A binder for this site on a type III secretion protein from Halomonas faces two kinds of chemistry at once. The target's helices expose aromatic and aliphatic side chains, which favor burial, beside arginines, which need water or a polar partner. The binder here is a nanobody, altered in rounds that each start from the best design so far, the current lead. All structures are predicted, and every binding outcome is computed from them rather than measured.

Target sequence: MTDDMDRNAADLLHMLGHLYIKSGSRKRGLVLLLLAAQIAPAHPGILHTLTQAFIVTGDTQRALETVGHLEHLQGPSPTFSLLRSRALWVAGHHGDARHYFRDYVQRRSEG

Starting nanobody: EVQLLESGGGEVQPGGSLRLSCAASGFSLSDYSMSWYRQAPGKQREWVSEIDSEGTTDYAESVKGRFTISRDNAKNTLYLQMSSLRAEDTAVYYCAKFEVDPFYNFSLHWGQGTLVTVKP

Here is the predicted structure of the unmutated complex.
């Protein structure tokens, strides 16, 4: 497959995976996003959507790992505090989740 | 409809005390994490205190030992008891309800705010 065909396939899988997540077909969305990430493993948009898919399917460990990868690629961002808060909430760590959410609220207002 | 209405703000001398109230309607206050935020003139809105559904409280370092968050479930009202007030506590104080949707998106539902002025 050429690099252009790989990019097109990853973009299509990303778009379809995102739509499945939004429509409530969470496991189908996750499968498509995992395939997109296999084709384009350092694509920040795909990794961001994949993190959301891990959160809504309850895979907290992989959600946190994927956020860590995003932060390594792009540096710190208030958005990653929000993703971490959601992953911790799903894990039942509600106090820690609210701590990261407060950090997000504070830092986004600074921007 | 969820509504939060703050009251109890006013002018006070340094070292004084005030109690803020937040009357909640449209939901049972005890089922949610509730918090106070404040916004001083020209500054960003900042977290002050929170009480979760289990009754566990937490405070910003700048207010620890001086402010106490509490709630009255029978009146569906959140309180912030403020003492040893300082000029830097001058701000509009907001009550906030922490919300989570089925997709784990977080949001805060804000009240309208009540002004606390500590005279210099």
């Amino acid at each position: 497959m050429t690099d252009d065909m790989d990019r097109n396939a990853a973009d299509l899988l990303h778009m379809l995976g995102h739509l499945y997540i939004k429509s409530g077909s969470r496991k189908r969305g996750l499968v498509l996003l995992l395939l997109a990430a296999q084709i384009a493993p350092a694509h920040p948009g795909i990794l961001h959507t994949l993190t959301q898919a891990f959160i809504v399917t309850g895979d907290t460990q992989r959600a946190l790992e994927t956020v860590g990868h995003l932060e390594h690629l792009q540096g710190p961002s208030p958005t990653f505090s929000l993703l971490r808060s959601r992953a911790l909430w799903v894990a039942g760590h509600h106090g820690d989740a609210r701590h990261y959410f407060r950090d997000y609220v504070q830092r986004r207002s600074e921007g | 409809e969820v509504q939060l209405l703050e009251s109890g703000g006013g002018e006070v001398q340094p070292g004084g005390s005030l109690r803020l109230s937040c009357a909640a309607s449209g939901f049972s206050l005890s089922d949610y994490s509730m918090s106070w935020y404040r916004q001083a003139p020209g500054k960003q809105r900042e977290w002050v205190s929170e009480i979760d559904s289990e009754g566990t409280t937490d405070y910003a370092e700048s207010v620890k030992g001086r402010f106490t968050i509490s709630r009255d479930n029978a009146k569906n009202t959140l309180y912030l008891q403020m003492s040893s007030l300082r000029a830097e506590d001058t701000a509009v104080y907001y009550c906030a309800k922490f919300e989570v949707d089925p997709f784990y998106n977080f949001s805060l539902h804000w009240g309208q705010g009540t002004l606390v002025t500590v005279k210099p």

Residues are numbered sequentially along each chain, not by an antibody scheme. In the starting model, the nanobody's CDR3 loop covers a hydrophobic surface around target W89 and F101, while acidic residues of CDR2 pair with target R98 and R102.

## Round 1: E50Q

In CDR2, E50 forms salt bridges with target R98 and R102, and E50Q replaces its carboxylate with a neutral amide. Predicted affinity falls, so the starting design remains the lead. Q50 only grazes the arginines. Because glutamine is nearly the same size as glutamate, the missing charge is the likely cause.

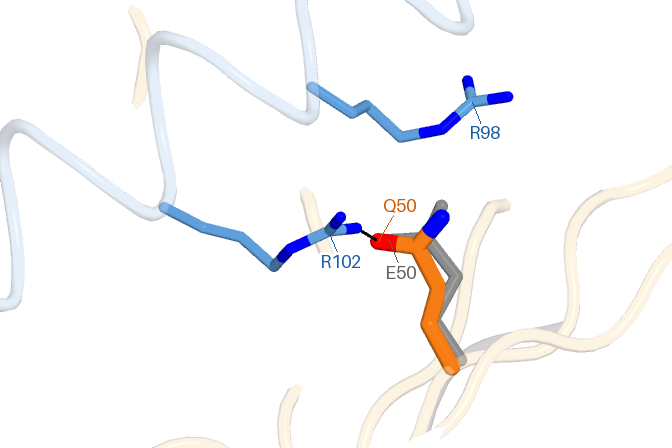
E50Q beside target R98 and R102, with the old side chain in gray, the new one in orange and target residues in blue. In every panel, a dashed line is a polar contact in that particular model; the text follows the consensus of the predictions, so the two can differ.

## Round 2: S33E

S33 in CDR1 lies against target R98 and hydrogen-bonds to it. With S33E, predicted affinity is essentially unchanged, and the substitution is not kept. E33 forms a salt bridge with that arginine, but binder D52 loses its own. One acid may simply displace another, and contacts gained elsewhere bring no net benefit.

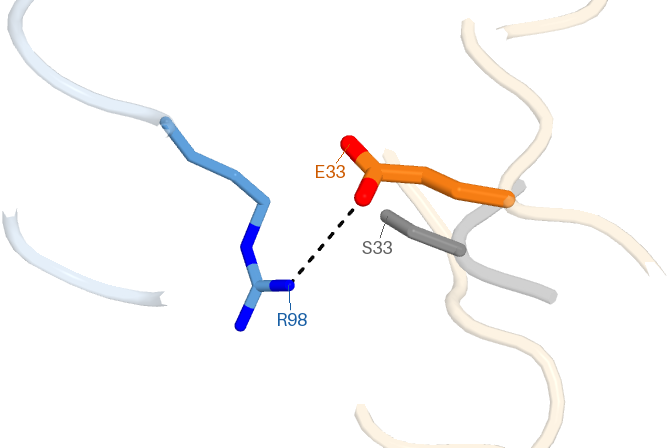
S33E beside target R98.

## Round 3: P102V

Binder P102, in CDR3, makes only glancing contact with target R26. P102V is computed to be neutral, and the proline stays. The valine finds no lasting partner on the target, which suggests that neither side chain contributes much to the interface.

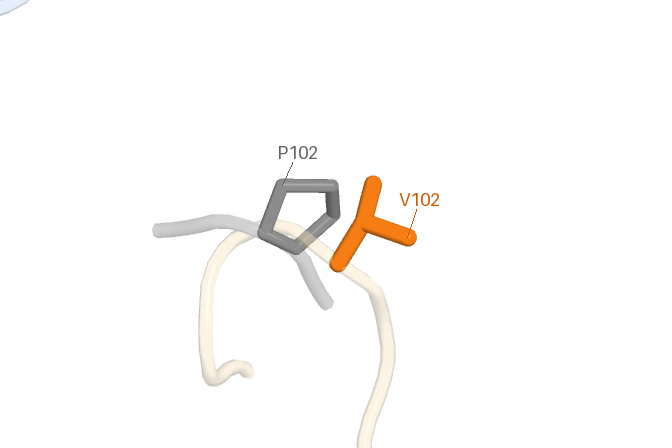
P102V, with no target residue near enough to be drawn.

## Round 4: E50H/Y104L

E50H replaces the acid that pairs with target R98 and R102. Y104L replaces a CDR3 tyrosine that rests on target I55, V56, W89 and V90 and hydrogen-bonds through its backbone to target R86. The variant is predicted to bind far more weakly and is dropped. It cannot be placed reliably on the target, so its contacts are unknown. Losing either the charge or the broad ring could be costly, and their effects cannot be separated.

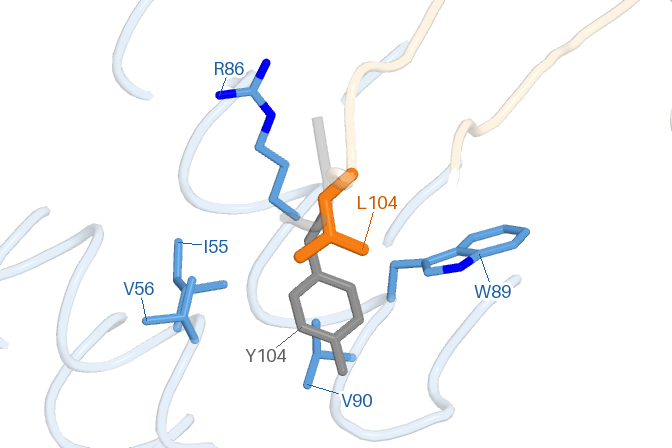
Y104L among target I55, V56, R86, W89 and V90.

## Round 5: F98W

Binder F98, in CDR3, nestles among target W89, R98 and F101. Enlarging its ring with F98W is predicted to destabilize the complex, and the lead is unchanged. No dependable binding geometry emerges. One possibility is that the indole is too bulky for the space a phenyl ring occupies.

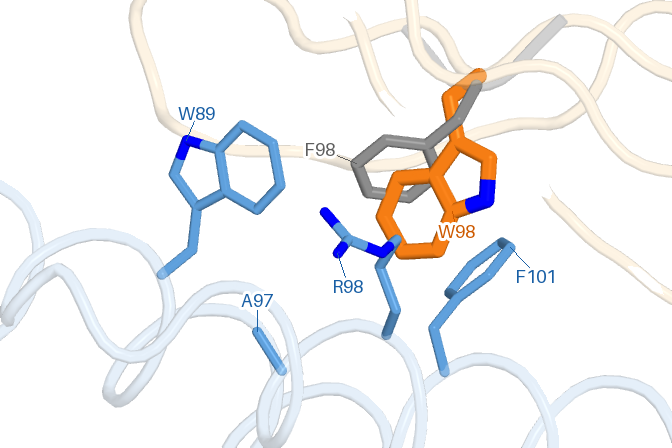
F98W with target W89, A97, R98 and F101.

## Round 6: D58E/F106L

D58E lengthens a CDR2 acid paired with target R102, while F106L shrinks a CDR3 side chain lying against target S85, R86, W89 and F101. Predicted affinity rises, and this variant becomes the current lead.

E58 keeps the salt bridge and also reaches target H99, to which it hydrogen-bonds. L106 touches the same residues as the phenylalanine did. Nearby, binder N105 gains a hydrogen bond to target R86, while binder Y104 loses contact with target W89. Longer reach at 58 or an easier fit at 106 could explain the gain, and this round alone cannot say which.

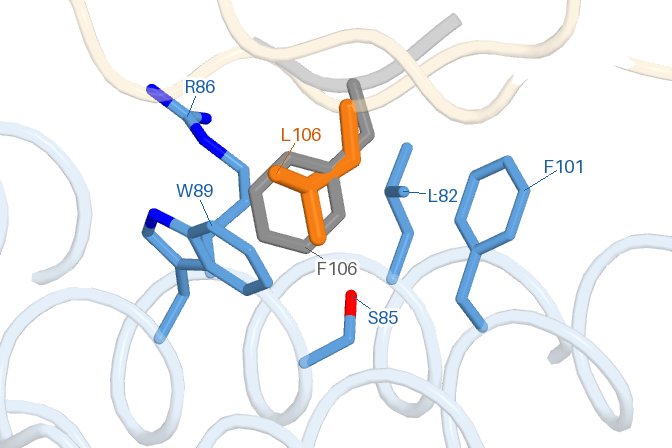
F106L with target L82, S85, R86, W89 and F101.

## Round 7: V100L

V100 in CDR3 sits against target W89, and V100L extends it by a carbon. The substitution is computed to be strongly unfavorable and is discarded. The model gives no trustworthy arrangement of the complex. Since both residues are hydrophobic, shape is the likelier issue: a short, beta-branched valine may fit beside the tryptophan, or support the loop, in a way leucine cannot.

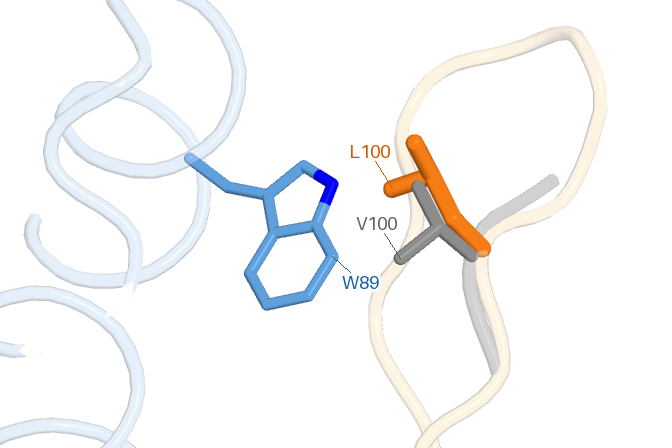
V100L next to target W89.

## Round 8: E50Q/L106S

E50Q neutralizes the partner of target R98 and R102, and L106S puts a small polar residue where leucine covers target S85, R86, W89 and F101. Predicted affinity falls sharply, and neither substitution is kept. The binding geometry is uncertain. E50Q was already unfavorable alone, and removing nonpolar surface at 106 plausibly adds to the penalty.

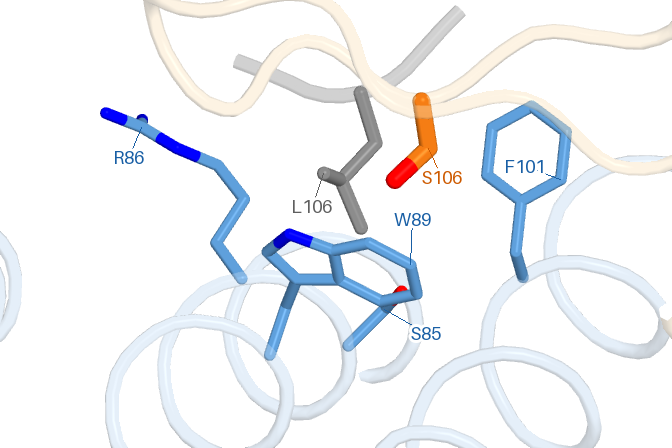
L106S with target S85, R86, W89 and F101.

## Round 9: F98L/Y104F

F98L removes the ring lying among target W89, R98 and F101. Y104F takes the hydroxyl from the tyrosine that touches target I55, V56 and V90. The pair is predicted to bind worse than the current lead and is set aside.

L98 keeps the same neighbors, but F104 retains only target V90 and loses the backbone hydrogen bond to target R86. Binder L106 also slips from target S85 and R86, and binder S33 packs less closely against target R98. CDR3 appears to sit less snugly, although either substitution could be responsible.

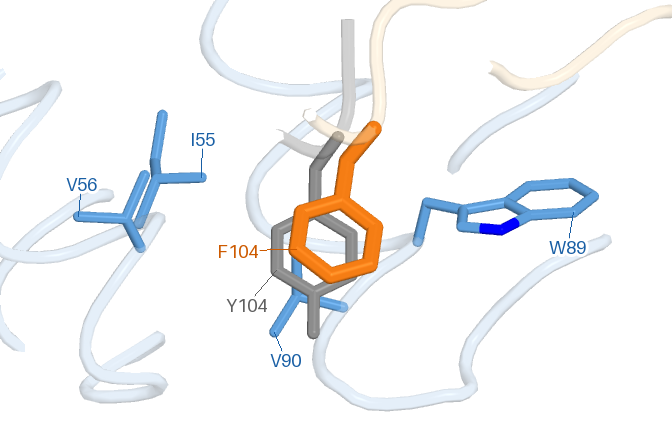
Y104F with target I55, V56, W89 and V90.

## Round 10: L29I

L29 in CDR1 has no persistent contact with the target. L29I leaves predicted binding about where it was, and the leucine is retained. The isoleucine likewise stays clear of the interface, so this swap of isomers probably has little to act on.

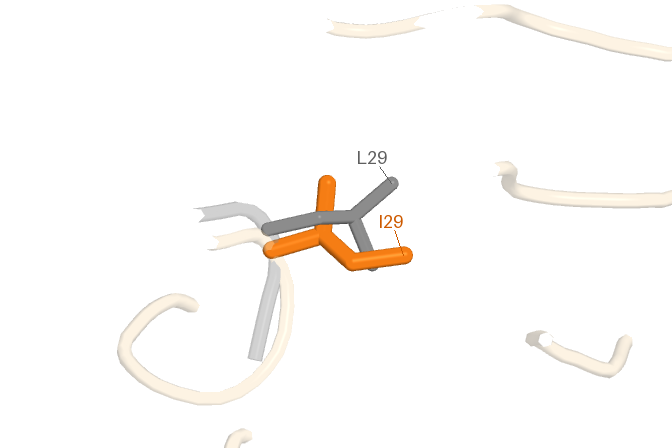
L29I, with no target residue close enough to appear.

## Round 11: S33Y

S33Y places a large aromatic side chain where serine touches and hydrogen-bonds to target R98. The variant is predicted to bind more tightly and becomes the current lead, now carrying S33Y/D58E/F106L.

Y33 lies against both W89 and R98 of the target. Its neighbors adjust: binder S35 gains a hydrogen bond to target R98 as binder D52 loses its salt bridge there. Binder E50 and L106 settle against target R102 and L82, respectively, while binder E58 eases away from target H99. The ring probably helps by covering surface that neither serine nor glutamate reaches.

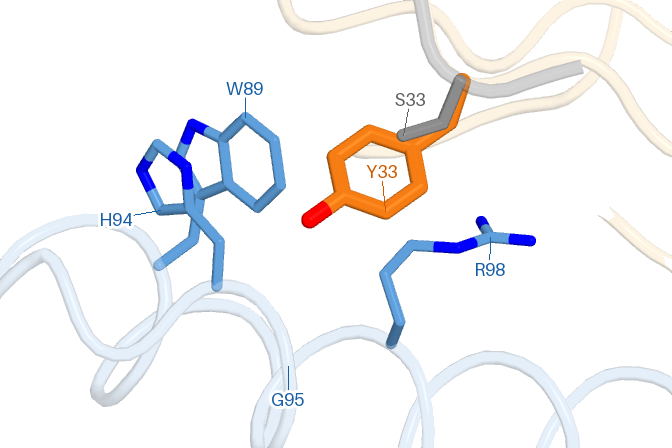
S33Y with target W89, H94, G95 and R98.

## Round 12: F98L/S107G

F98L again replaces the ring that contacts target W89, R98 and F101, now together with S107G, at a CDR3 serine that just brushes target F101. The combination is predicted to destabilize the complex greatly and is not carried forward.

Both new residues keep their predecessors' neighbors. Some packing is gained elsewhere, but hydrogen bonds vanish between binder S35 and target R98 and between the binder's Y104 backbone and target R86. Leucine may fill the space less well, or glycine may loosen the loop, and the two effects are not isolated.

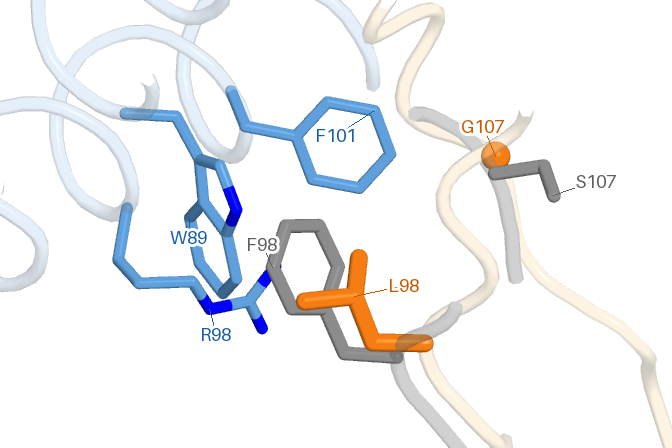
F98L/S107G with target W89, R98 and F101.

## Round 13: F98Y

F98Y adds only a hydroxyl to the binder ring held among target W89, R98 and F101. Predicted affinity falls steeply, so phenylalanine stays. Y98 touches the same residues, and the only loss is the packing of binder E50 against target R102, which hardly explains so large an effect. The hydroxyl may be buried without a partner to repay its lost hydration.

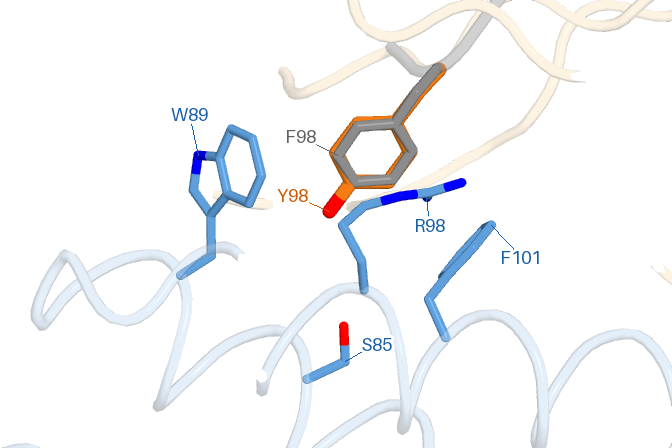
F98Y with target S85, W89, R98 and F101.

## Round 14: Y33W

Binder Y33 spans target W89 and R98, and Y33W widens its ring. The substitution is computed to be unfavorable, and tyrosine is retained. W33 additionally reaches target H94, but binder E50 and L106 lose their packing against target R102 and L82, respectively. The larger ring may gain local contact at the expense of fit elsewhere.

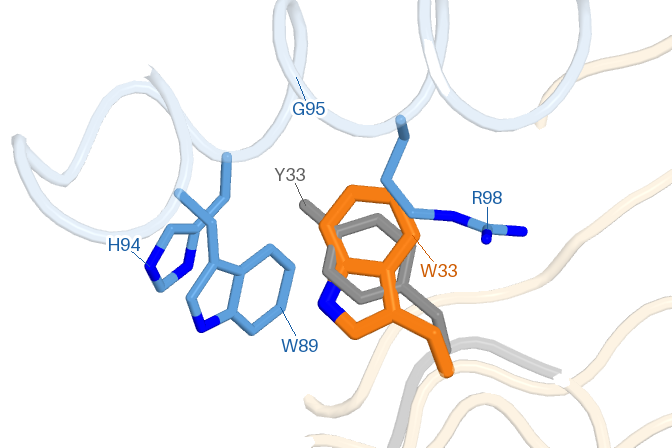
Y33W with target W89, H94, G95 and R98.

## Round 15: N105D

N105 in CDR3 hydrogen-bonds to target R86, and N105D turns its amide into an acid. The variant is predicted to bind more weakly and is dropped. D105 does form a salt bridge with the arginine, so the contacts do not account for the loss. A carboxylate costs more to desolvate than an amide, and the ion pair may not cover that cost.

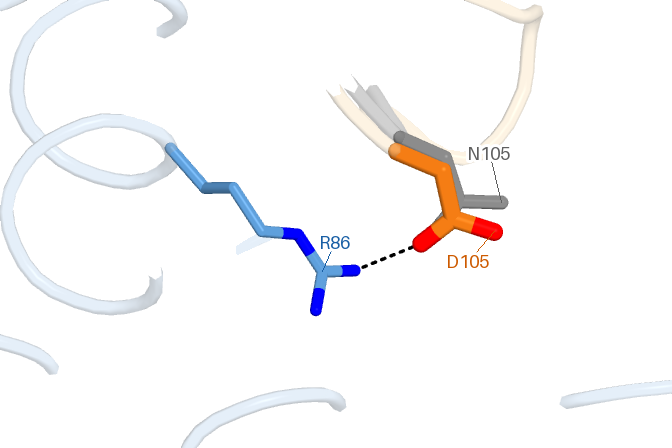
N105D beside target R86.

## Round 16: Y33E

Y33E exchanges the ring resting on target W89 and R98 for an acid. Predicted affinity falls, and the current lead stands. E33 forms a salt bridge with target R98 but does not reach target W89. Binder S35 and F98 also lose their contacts with that arginine, although some contacts appear elsewhere. This agrees with round 2, where glutamate only matched serine: position 33 seems to benefit more from a well-sized ring than from charge.

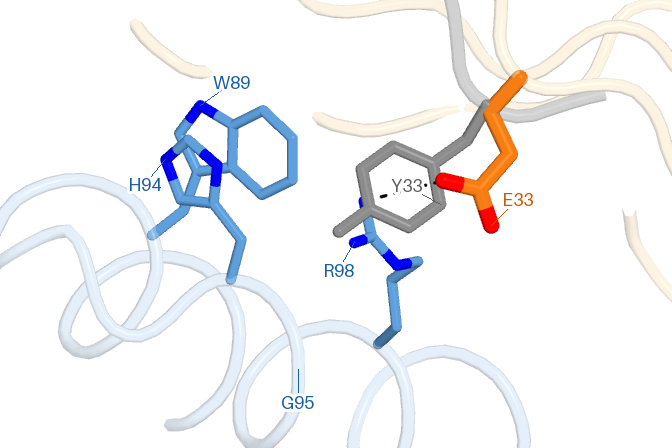
Y33E with target W89, H94, G95 and R98.

## Round 17: F98W/F103I

F98W enlarges the ring among target W89, R98 and F101, while F103I alters a CDR3 residue whose backbone hydrogen-bonds to target R86. The variant is predicted to bind far worse and is discarded. Its position on the target is too uncertain for contacts to be read. Tryptophan was unfavorable alone in round 5 and probably contributes, but the share due to isoleucine is unknown.

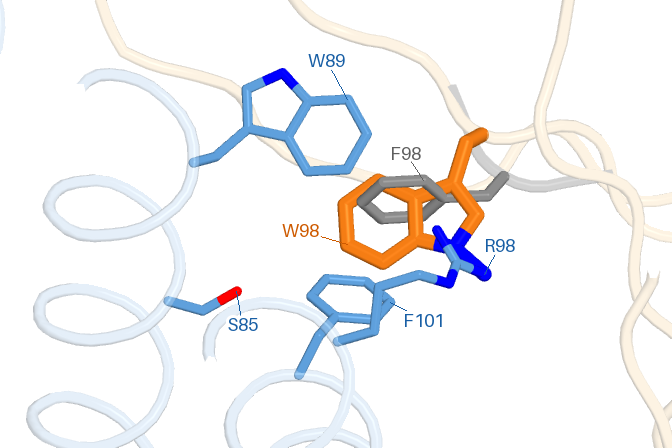
F98W with target S85, W89, R98 and F101.

## Round 18: E58D

Binder E58 pairs with target R102, and E58D restores the shorter starting residue. Predicted affinity holds about level, and the lead keeps glutamate. D58 preserves the salt bridge, though binder E50 packs less closely against the same arginine. Either acid seems adequate, which points to F106L as the likelier source of the gain in round 6, with the caveat that binder Y33 is now present.

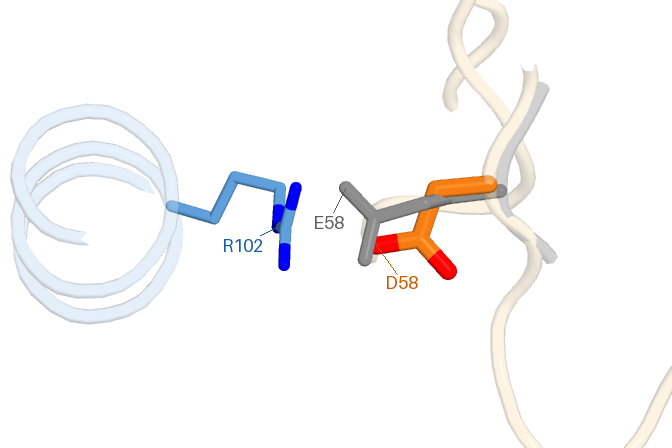
E58D beside target R102.

## Round 19: F103D

Binder F103 engages target R86 through its backbone, while its ring has no steady partner. Replacing it with an acid, F103D, is predicted to stabilize the complex, and the variant becomes the current lead. D103 keeps the backbone hydrogen bond and adds a salt bridge to target R26. The gain probably comes from trading an underused hydrophobic group for a charge that complements a previously unpaired arginine.

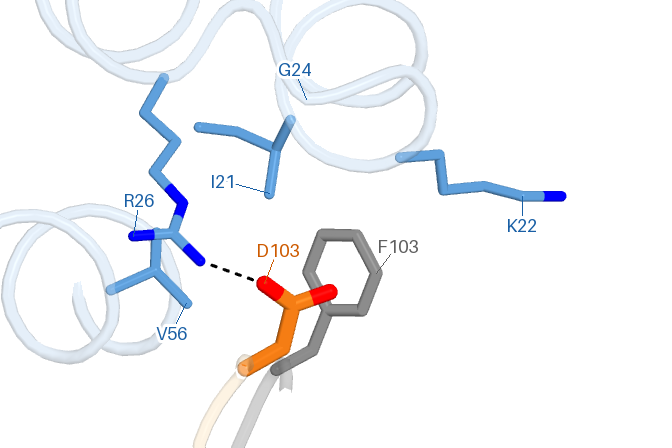
F103D with target I21, K22, G24, R26 and V56.

## The resulting design

The best design overall carries S33Y/D58E/F103D/F106L and is predicted to bind far more tightly than the starting nanobody, with a confidently modelled interface.

Final sequence: EVQLLESGGGEVQPGGSLRLSCAASGFSLSDYYMSWYRQAPGKQREWVSEIDSEGTTEYAESVKGRFTISRDNAKNTLYLQMSSLRAEDTAVYYCAKFEVDPDYNLSLHWGQGTLVTVKP

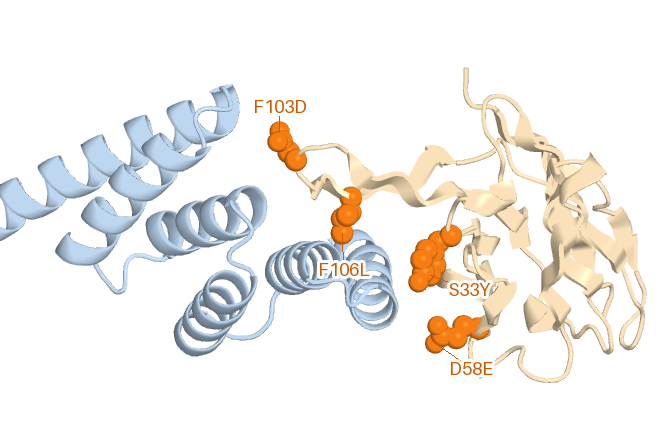
The whole final complex, with the target in pale blue, the binder in pale orange and side chains that differ from the start as orange spheres.

Around target W89 and F101, the predictions favor closely fitted nonpolar surface: phenylalanine at binder position 98, valine at 100, tyrosine at 33 and probably leucine at 106. Binder Y104 extends this surface to target I55 and V90 and seems worth keeping, although it was changed only alongside other substitutions.

The target's arginines call for specific partners. The predictions favor glutamate at binder position 50 for target R98 and R102, either acid at 58 for target R102, and aspartate at 103 for target R26. Target R86 is best served by neutral hydrogen bonds, from binder N105 and the backbone of binder residues 103 and 104.

On the binder, the predictions argue against neutralizing E50, adding bulk at 98 or 100, adding a hydroxyl at 98, and replacing Y33 with tryptophan. They also discourage placing an acid beside every arginine. Added charge is computed to help where it reaches an arginine that lacks a partner, but not where it displaces an existing salt bridge, hydrogen bond or well-fitted ring.